Client: The target is the ClpS core domain-containing adaptor protein from an unclassified Helicobacter: MNDNSLQKDSVLPIFNAVVILKDDDLTLEFLLSLLTSLFRKNEMEANDIIMDVYHNDESVVGIYTYDIAEYKTQLALGLARSLGESLRLELRRVA

The starting minibinder is: MPKSSQERVLEAIPEFIEAVKTGGGDPALLESAGEKVLEEIKELDSPESREDTLEALYASVDFMKKEYPPELVERLREILERIEREL

Computed backbone of the complex, before any changes:
Amino acid sequence: MNDNSLQKDSVLPIFNAVVILKDDDLTLEFLLSLLTSLFRKNEMEANDIIMDVYHNDESVVGIYTYDIAEYKTQLALGLARSLGESLRLELRRVA
Amino acid sequence: MPKSSQERVLEAIPEFIEAVKTGGGDPALLESAGEKVLEEIKELDSPESREDTLEALYASVDFMKKEYPPELVERLREILERIEREL
């Protein structure tokens, strides 16, 4: 009896939302560049996300499988750190 | 425990950006750092992770063009375009 086989057969993809949090020290130019490149938003979508952060203190940037969401988040946070930007991202599991 | 390919890339990118910031545009240093990044990106298992890594690097160029000399920014863009072609 192979318990790993049963676990693999029952496992569904886990999705996570990448959520950006409001941060007064984050520059608009860095955020716009990040959204339109790494997160592949067009300018209208990026602007909508930015307005959501301004009004609601946070916005969902995108929903991905866990591994993809984690890698995109690590890339974005690493870039922010290297460039002196204050970026706050969270992963939130989506049912 | 050995570092994953993603961990190695995540370490190489800051080193590349730091080479840009401290090297002052030394072409040999920038080429060497770019080659290291390329070699690590090639080790990534999925096309999507390679694409995401390239997009992150292009985002850094977009941001840096406001703070760095245009010749340095163009040099960085040329390096990234070569990396993209060789993947």

Consultant: Every structure and binding effect here is a computational prediction, with no experimental measurement behind it.

Client: Is the variant with E15→G and F63→I a weaker or stronger partner for the target?

Consultant: Apparently neither, by prediction, so the starting design remains the parent, the best so far. Binder position 15 has no steady contact either way. F63, in helix 3, lies against the target's F30, L83 and E85; isoleucine keeps the first two and adds E29 and S33. A nonaromatic hydrophobe seems acceptable here.

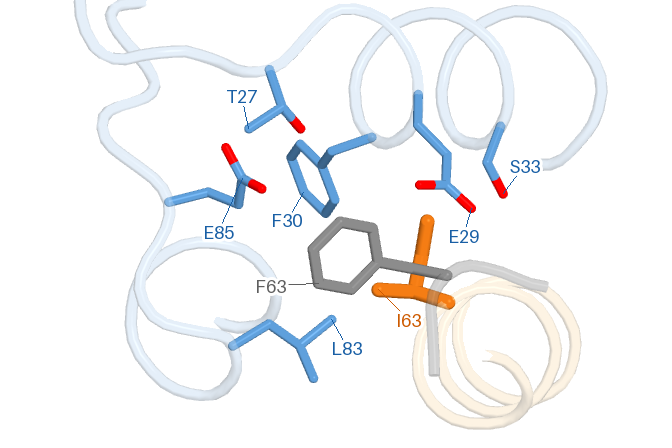
F63→I near target F30, S33 and L83, with the old side chain gray, the new one orange and target residues blue. Each close-up shows one of several predicted models, with close polar atoms joined by dashes; the text goes by what most predictions agree on, which may be fewer bonds.

Client: Tag the K66→F variant: better, worse or tie?

Consultant: Far worse, as predicted. The binder's K66 forms a salt bridge with the target's E29. Phenylalanine puts an uncharged ring by that acid, plausibly a poor match, but the variant cannot be placed reliably enough to tell.

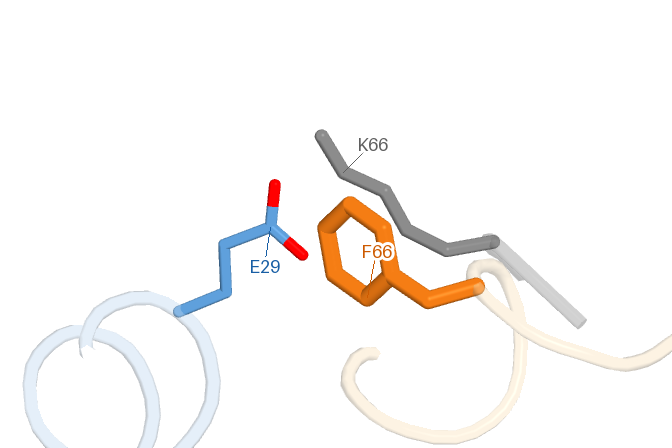
K66→F beside target E29, with the variant laid onto the parent's pose.

Client: Would P14→K with E55→T tighten or loosen the grip?

Consultant: Loosen it greatly, the predictions say. In the parent, P14 grazes the target's S82 and E55 rests on its S37. The variant binds in a different pose, with K14 against target V94 and T55 brushing T65. Either substitution could be responsible.

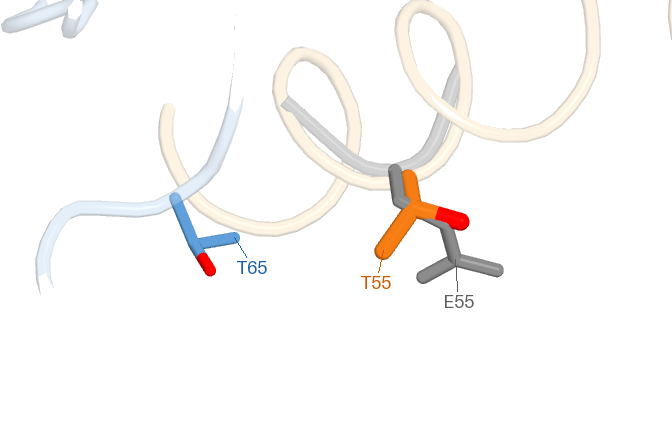
E55→T near target T65, with the parent laid onto the new pose.

Client: Does E48→I make a weaker or stronger partner?

Consultant: Neither, it appears from the modelling. Glutamate and isoleucine both lean on the target's I68, so this contact seems not to need a charge, nor to profit from a greasier side chain.

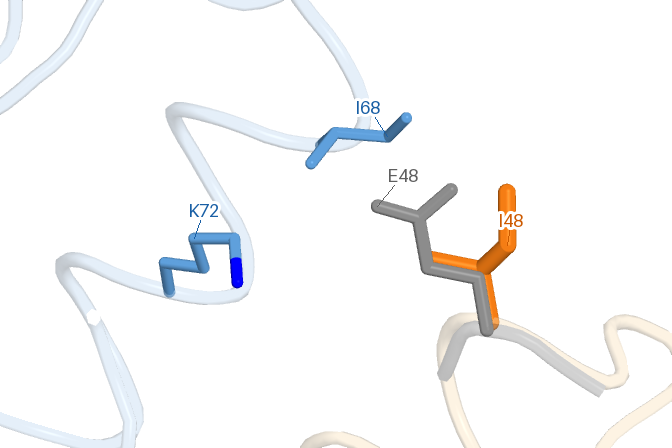
E48→I beside target I68 and K72.

Client: Better, worse or tie for P14→A with A56→E?

Consultant: Predicted to be much worse. Alanine at 14 skims the target's S82, as proline does. A56 sits against target L75; glutamate there hydrogen-bonds to S37 but brings a charge up to L75 and L79. The pose shifts, and binder D52, E55 and A59 each lose a contact. Crowding a hydrophobic patch with an acid may be the cause, though it isn't tested alone.

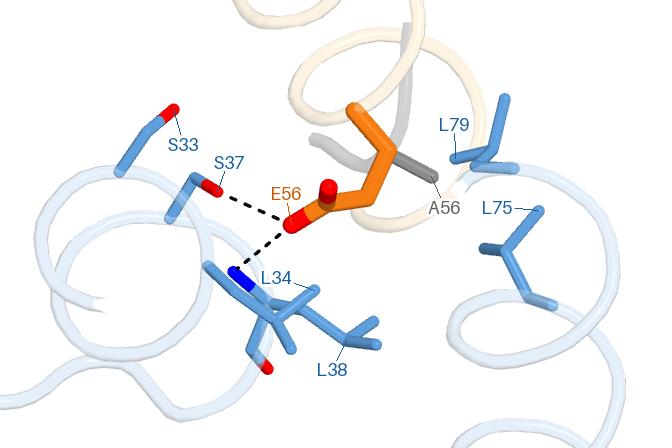
A56→E among target S37, L38, L75 and L79.

Client: Would I17→G with E55→L tighten or loosen the hold?

Consultant: Loosen it sharply, in the model. Glycine gives up I17's contact with the target's S82 and may destabilize helix 1. Leucine at 55 keeps target S37 and adds L38, but the binder's M64 comes away from target L83. The cost cannot be divided between the two.

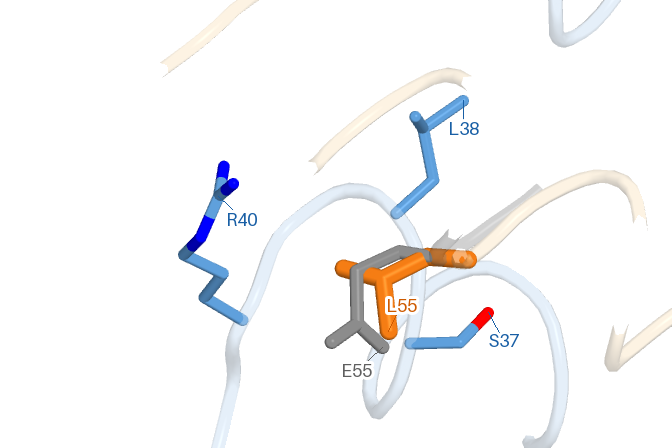
E55→L near target S37, L38 and R40.

Client: Is the variant with P14→I and K66→L weaker or stronger?

Consultant: Much weaker, by prediction, with no dependable placement on the target. P14 only grazes the target's S82, while K66 pairs with its E29. Leucine, like phenylalanine, removes that positive charge, though the isoleucine may also contribute.

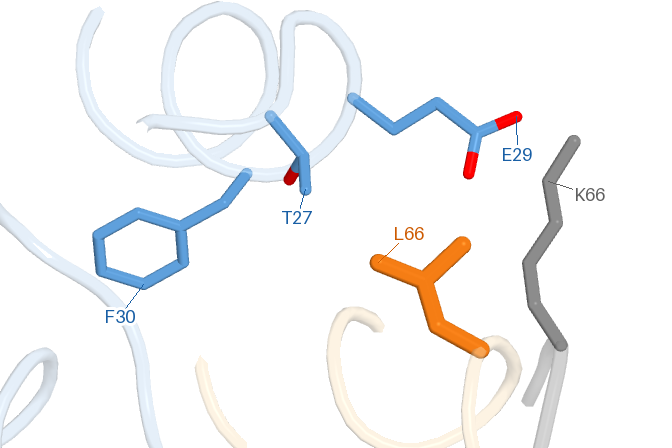
K66→L near target T27, E29 and F30, with the variant laid onto the parent's pose.

Client: How would you tag Q6→M with F63→N?

Consultant: Worse, by a wide computed margin. The parent's Q6 rests on the target's Y71, and F63 covers its F30 and L83. A small polar asparagine seems ill suited to that pair, but the variant's pose is too uncertain to show what either new residue does.

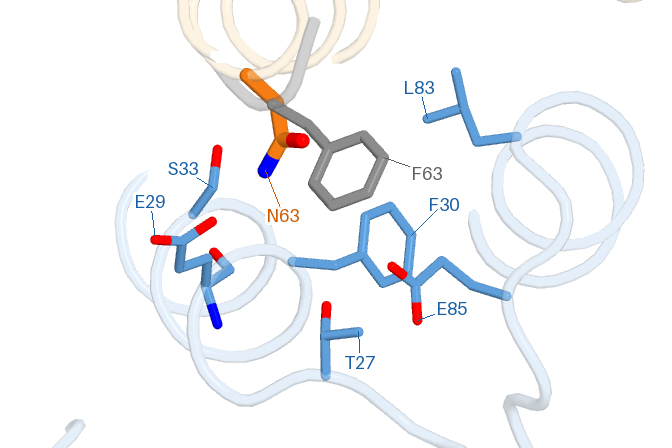
F63→N with target F30, L83 and E85.

Client: Would V9→L tighten or loosen the grip?

Consultant: It is expected to loosen it greatly. Both side chains, in helix 1, make only glancing contact with the target's Y71. Elsewhere binder E51 gains a salt bridge to target R40 and A59 leaves target S33, but the same happens in the E48→I tie. The contacts don't explain this loss.

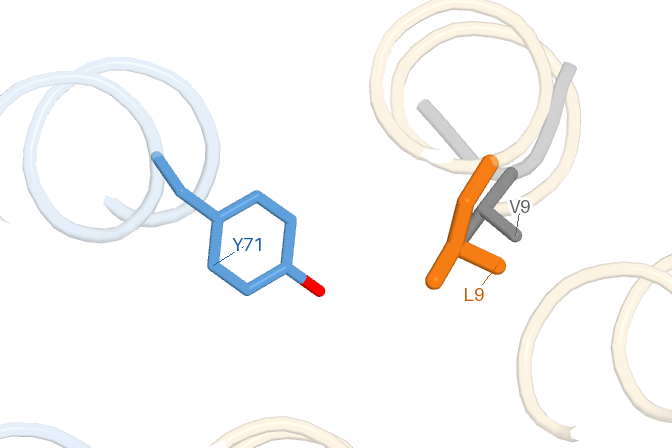
V9→L beside target Y71.

Client: Is the D52→E variant a weaker or stronger partner?

Consultant: Far weaker, the modelling suggests. D52, in helix 3, touches the target's L38 and forms salt bridges with both R40 and K72. Glutamate keeps K72 and meets Y71, but loses R40 and L38, while the binder's S49 leaves Y71. The charge is unchanged, so aspartate's shorter reach probably matters.

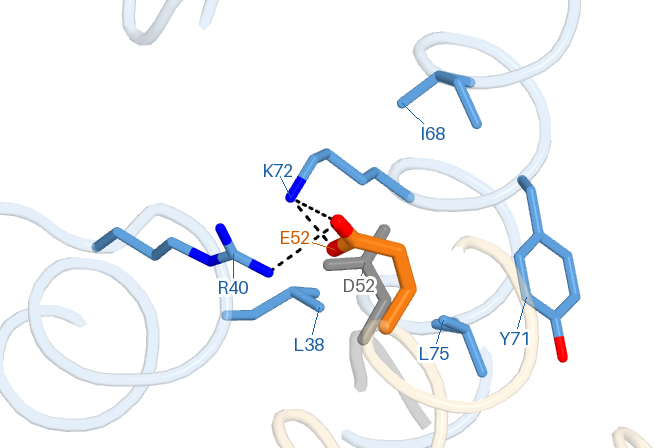
D52→E among target L38, R40, Y71 and K72.

Client: Tag F63→N on its own: better, worse or tie?

Consultant: Far worse, in the predictions. Asparagine still reaches the target's F30 and L83 and hydrogen-bonds to S33, but it loses target E85, and binder K66 no longer lies along target E29. Since isoleucine also loses E85 and its variant ties, the likelier problem is poor hydrophobic cover for F30 and L83.

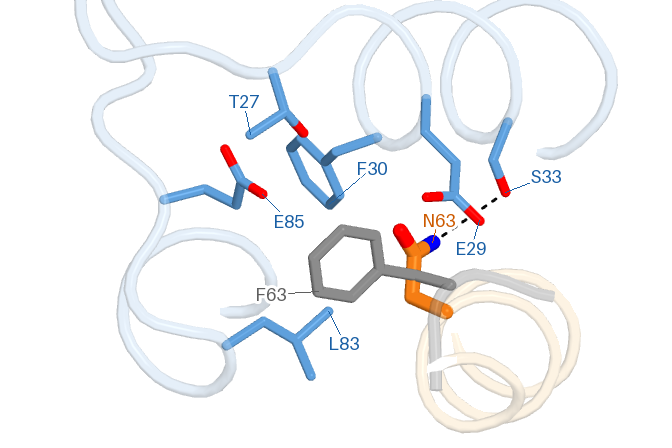
F63→N near target F30, S33 and L83.

Client: Would A56→R with A59→V tighten or loosen things?

Consultant: Loosen them considerably, as modelled. The two alanines face the target's L75 and S33, respectively. The variant adopts another pose, where R56 engages target N47, D48 and M51, and V59 meets target M51 and Y54. Perhaps the larger side chains don't fit the original site, though neither is isolated.

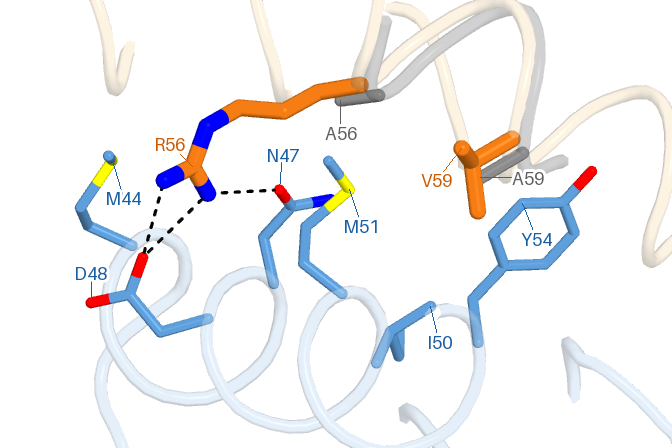
A56→R and A59→V near target N47, D48, M51 and Y54, with the parent laid onto the new pose.

Client: Is the D52→L variant weaker or stronger?

Consultant: Predicted to be much weaker. Leucine lies against the target's I68, Y71 and K72 but cannot make aspartate's two salt bridges. Binder E51 and E55 pair with target R40 instead, without rescuing it. Together with the glutamate result, this suggests a need for both negative charge and short length.

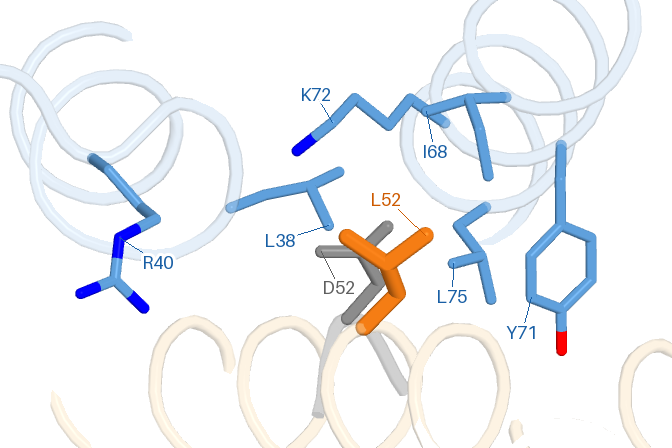
D52→L among target R40, I68, Y71 and K72.

Client: Better, worse or tie for L44→M with K66→R?

Consultant: A predicted tie, so the parent stays. Methionine, in a binder loop, turns a faint contact with the target's Y71 into a fuller one. Arginine preserves the salt bridge to target E29, which fits a preference for a basic residue at 66.

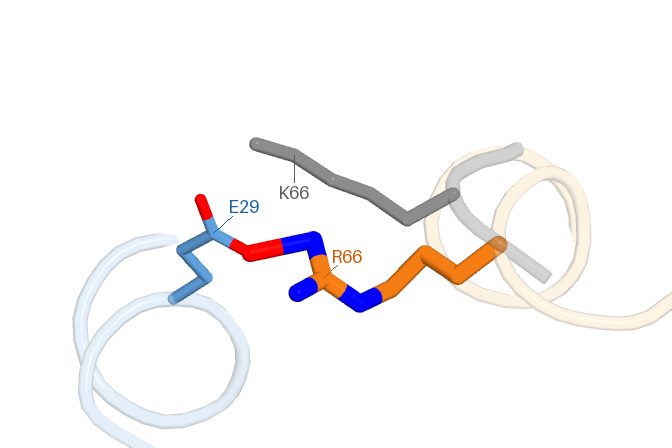
K66→R beside target E29.

Client: Would S49→K with E55→D tighten or loosen the grip?

Consultant: Tighten it, by prediction, and this variant becomes the parent. S49 rests on the target's Y71; lysine keeps that contact, lies along I68 and forms a salt bridge with D67. Aspartate at 55 retains target S37 and adds a salt bridge to R40, as does the binder's E51. Better charge pairing probably helps, but neither substitution can claim the gain alone.

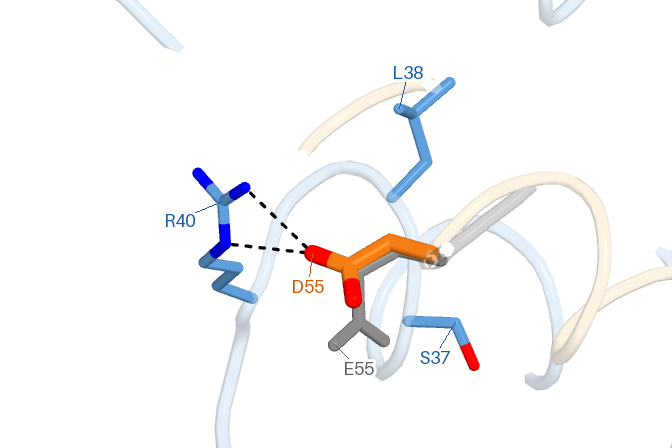
E55→D with target S37, L38 and R40.

Client: On that parent, do L10→D and A56→W make a weaker or stronger partner?

Consultant: A much weaker one, the calculations indicate. L10 nestles against the target's Y71, Q74 and L75; aspartate abandons all three and just brushes R81. Tryptophan at 56 keeps target L75 and L79 and adds L38, while binder D55 loses target S37. Lost hydrophobic contact, crowding or both may be responsible.

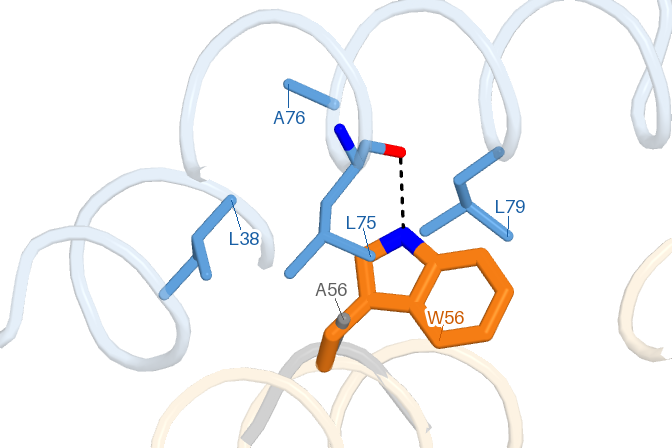
A56→W among target L38, L75, A76 and L79.

Client: Which tag goes on E51→Y with F63→Y?

Consultant: Tie, as computed, so neither is kept. Tyrosine at 51 gives up the salt bridge with the target's R40 and hardly reaches it. At 63, tyrosine loses target E29 but still covers F30 and L83, and hydrogen-bonds to E85. Both may be neutral, or they may cancel.

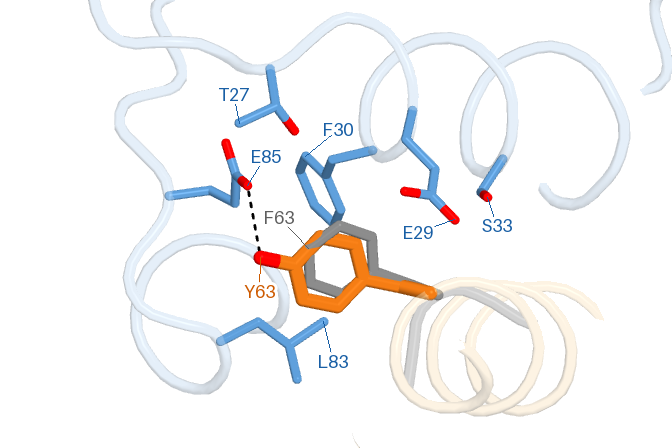
F63→Y near target F30, L83 and E85.

Client: Would Y58→R tighten or loosen the hold?

Consultant: It is predicted to tighten it, making this the new parent. Tyrosine has no steady contact, and arginine only skims the target's S37. Elsewhere, binder I17, D55 and D62 gain contacts with target L83, L38 and S33, respectively. Binder D52 leaves target L38, and the salt bridges from binder E51 and K66 disappear, so neither seems essential. The benefit may be indirect; arginine's own contact doesn't explain it.

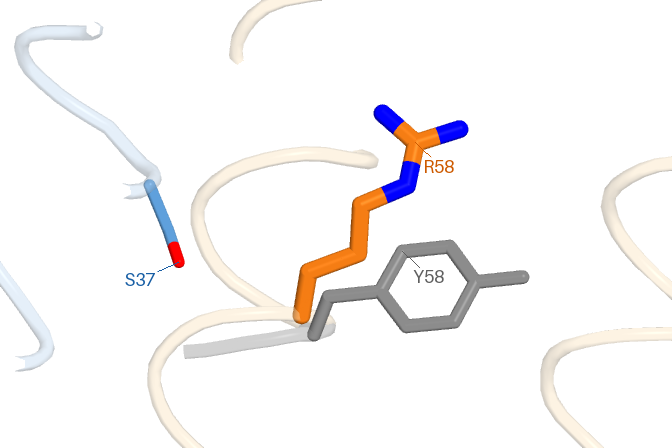
Y58→R beside target S37.

Client: Is the variant with P14→L and A59→V weaker or stronger?

Consultant: Weaker, according to the modelling, so it is not kept. Leucine at 14 still only grazes the target's G78 and S82, now with L79 too. Valine turns A59's light contacts into firmer ones with target F30, S33 and L79. However, binder L10, D62 and F63 come away from target Y71, S33 and E29, respectively. Added bulk at either position may disturb the fit.

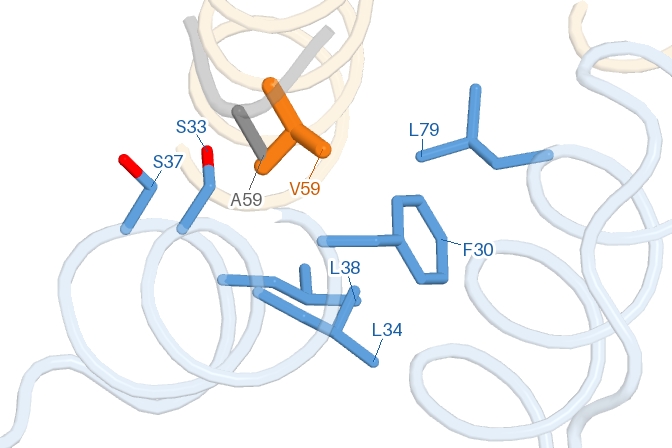
A59→V among target F30, S33, L34 and L79.

Client: Which design is best overall?

Consultant: The one carrying S49→K, E55→D and Y58→R. It has a confidently modelled interface and is predicted to bind better than the start: MPKSSQERVLEAIPEFIEAVKTGGGDPALLESAGEKVLEEIKELDSPEKREDTLDALRASVDFMKKEYPPELVERLREILERIEREL

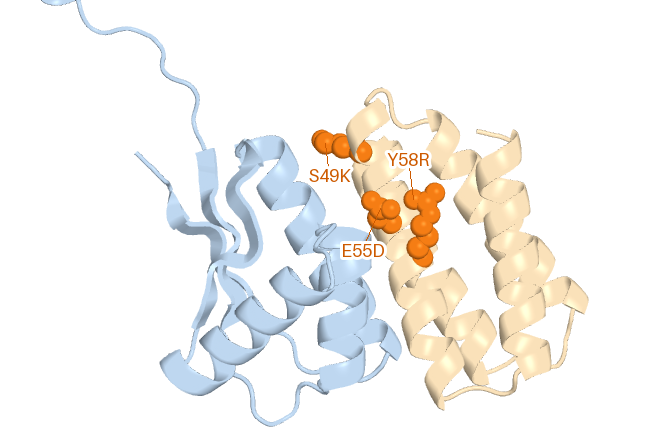
The whole final complex, with the target pale blue, the binder pale orange and side chains that differ from the start as orange spheres.

Client: What does this target want from a binder?

Consultant: The predictions favor hydrophobic contact combined with well-placed charges. From helix 1, binder L10 covers the target's Y71 and L75, and I17 meets its S82 and L83. From helix 3, position 63 needs a sizeable hydrophobic side chain over target F30 and L83: phenylalanine, or apparently isoleucine or tyrosine. The clearest charge preference is aspartate at 52, bridging target R40 and K72. Lysine at 49 and aspartate at 55 are favored together, facing target D67 and R40. So are arginine at 58 and a basic residue at 66, near target E29.

They argue against asparagine at 63, glutamate or leucine at 52, hydrophobes at 66 and leucine at 9. They also lean toward keeping P14, A56 and A59 and against stripping away L10 or I17, though those positions are only changed alongside others.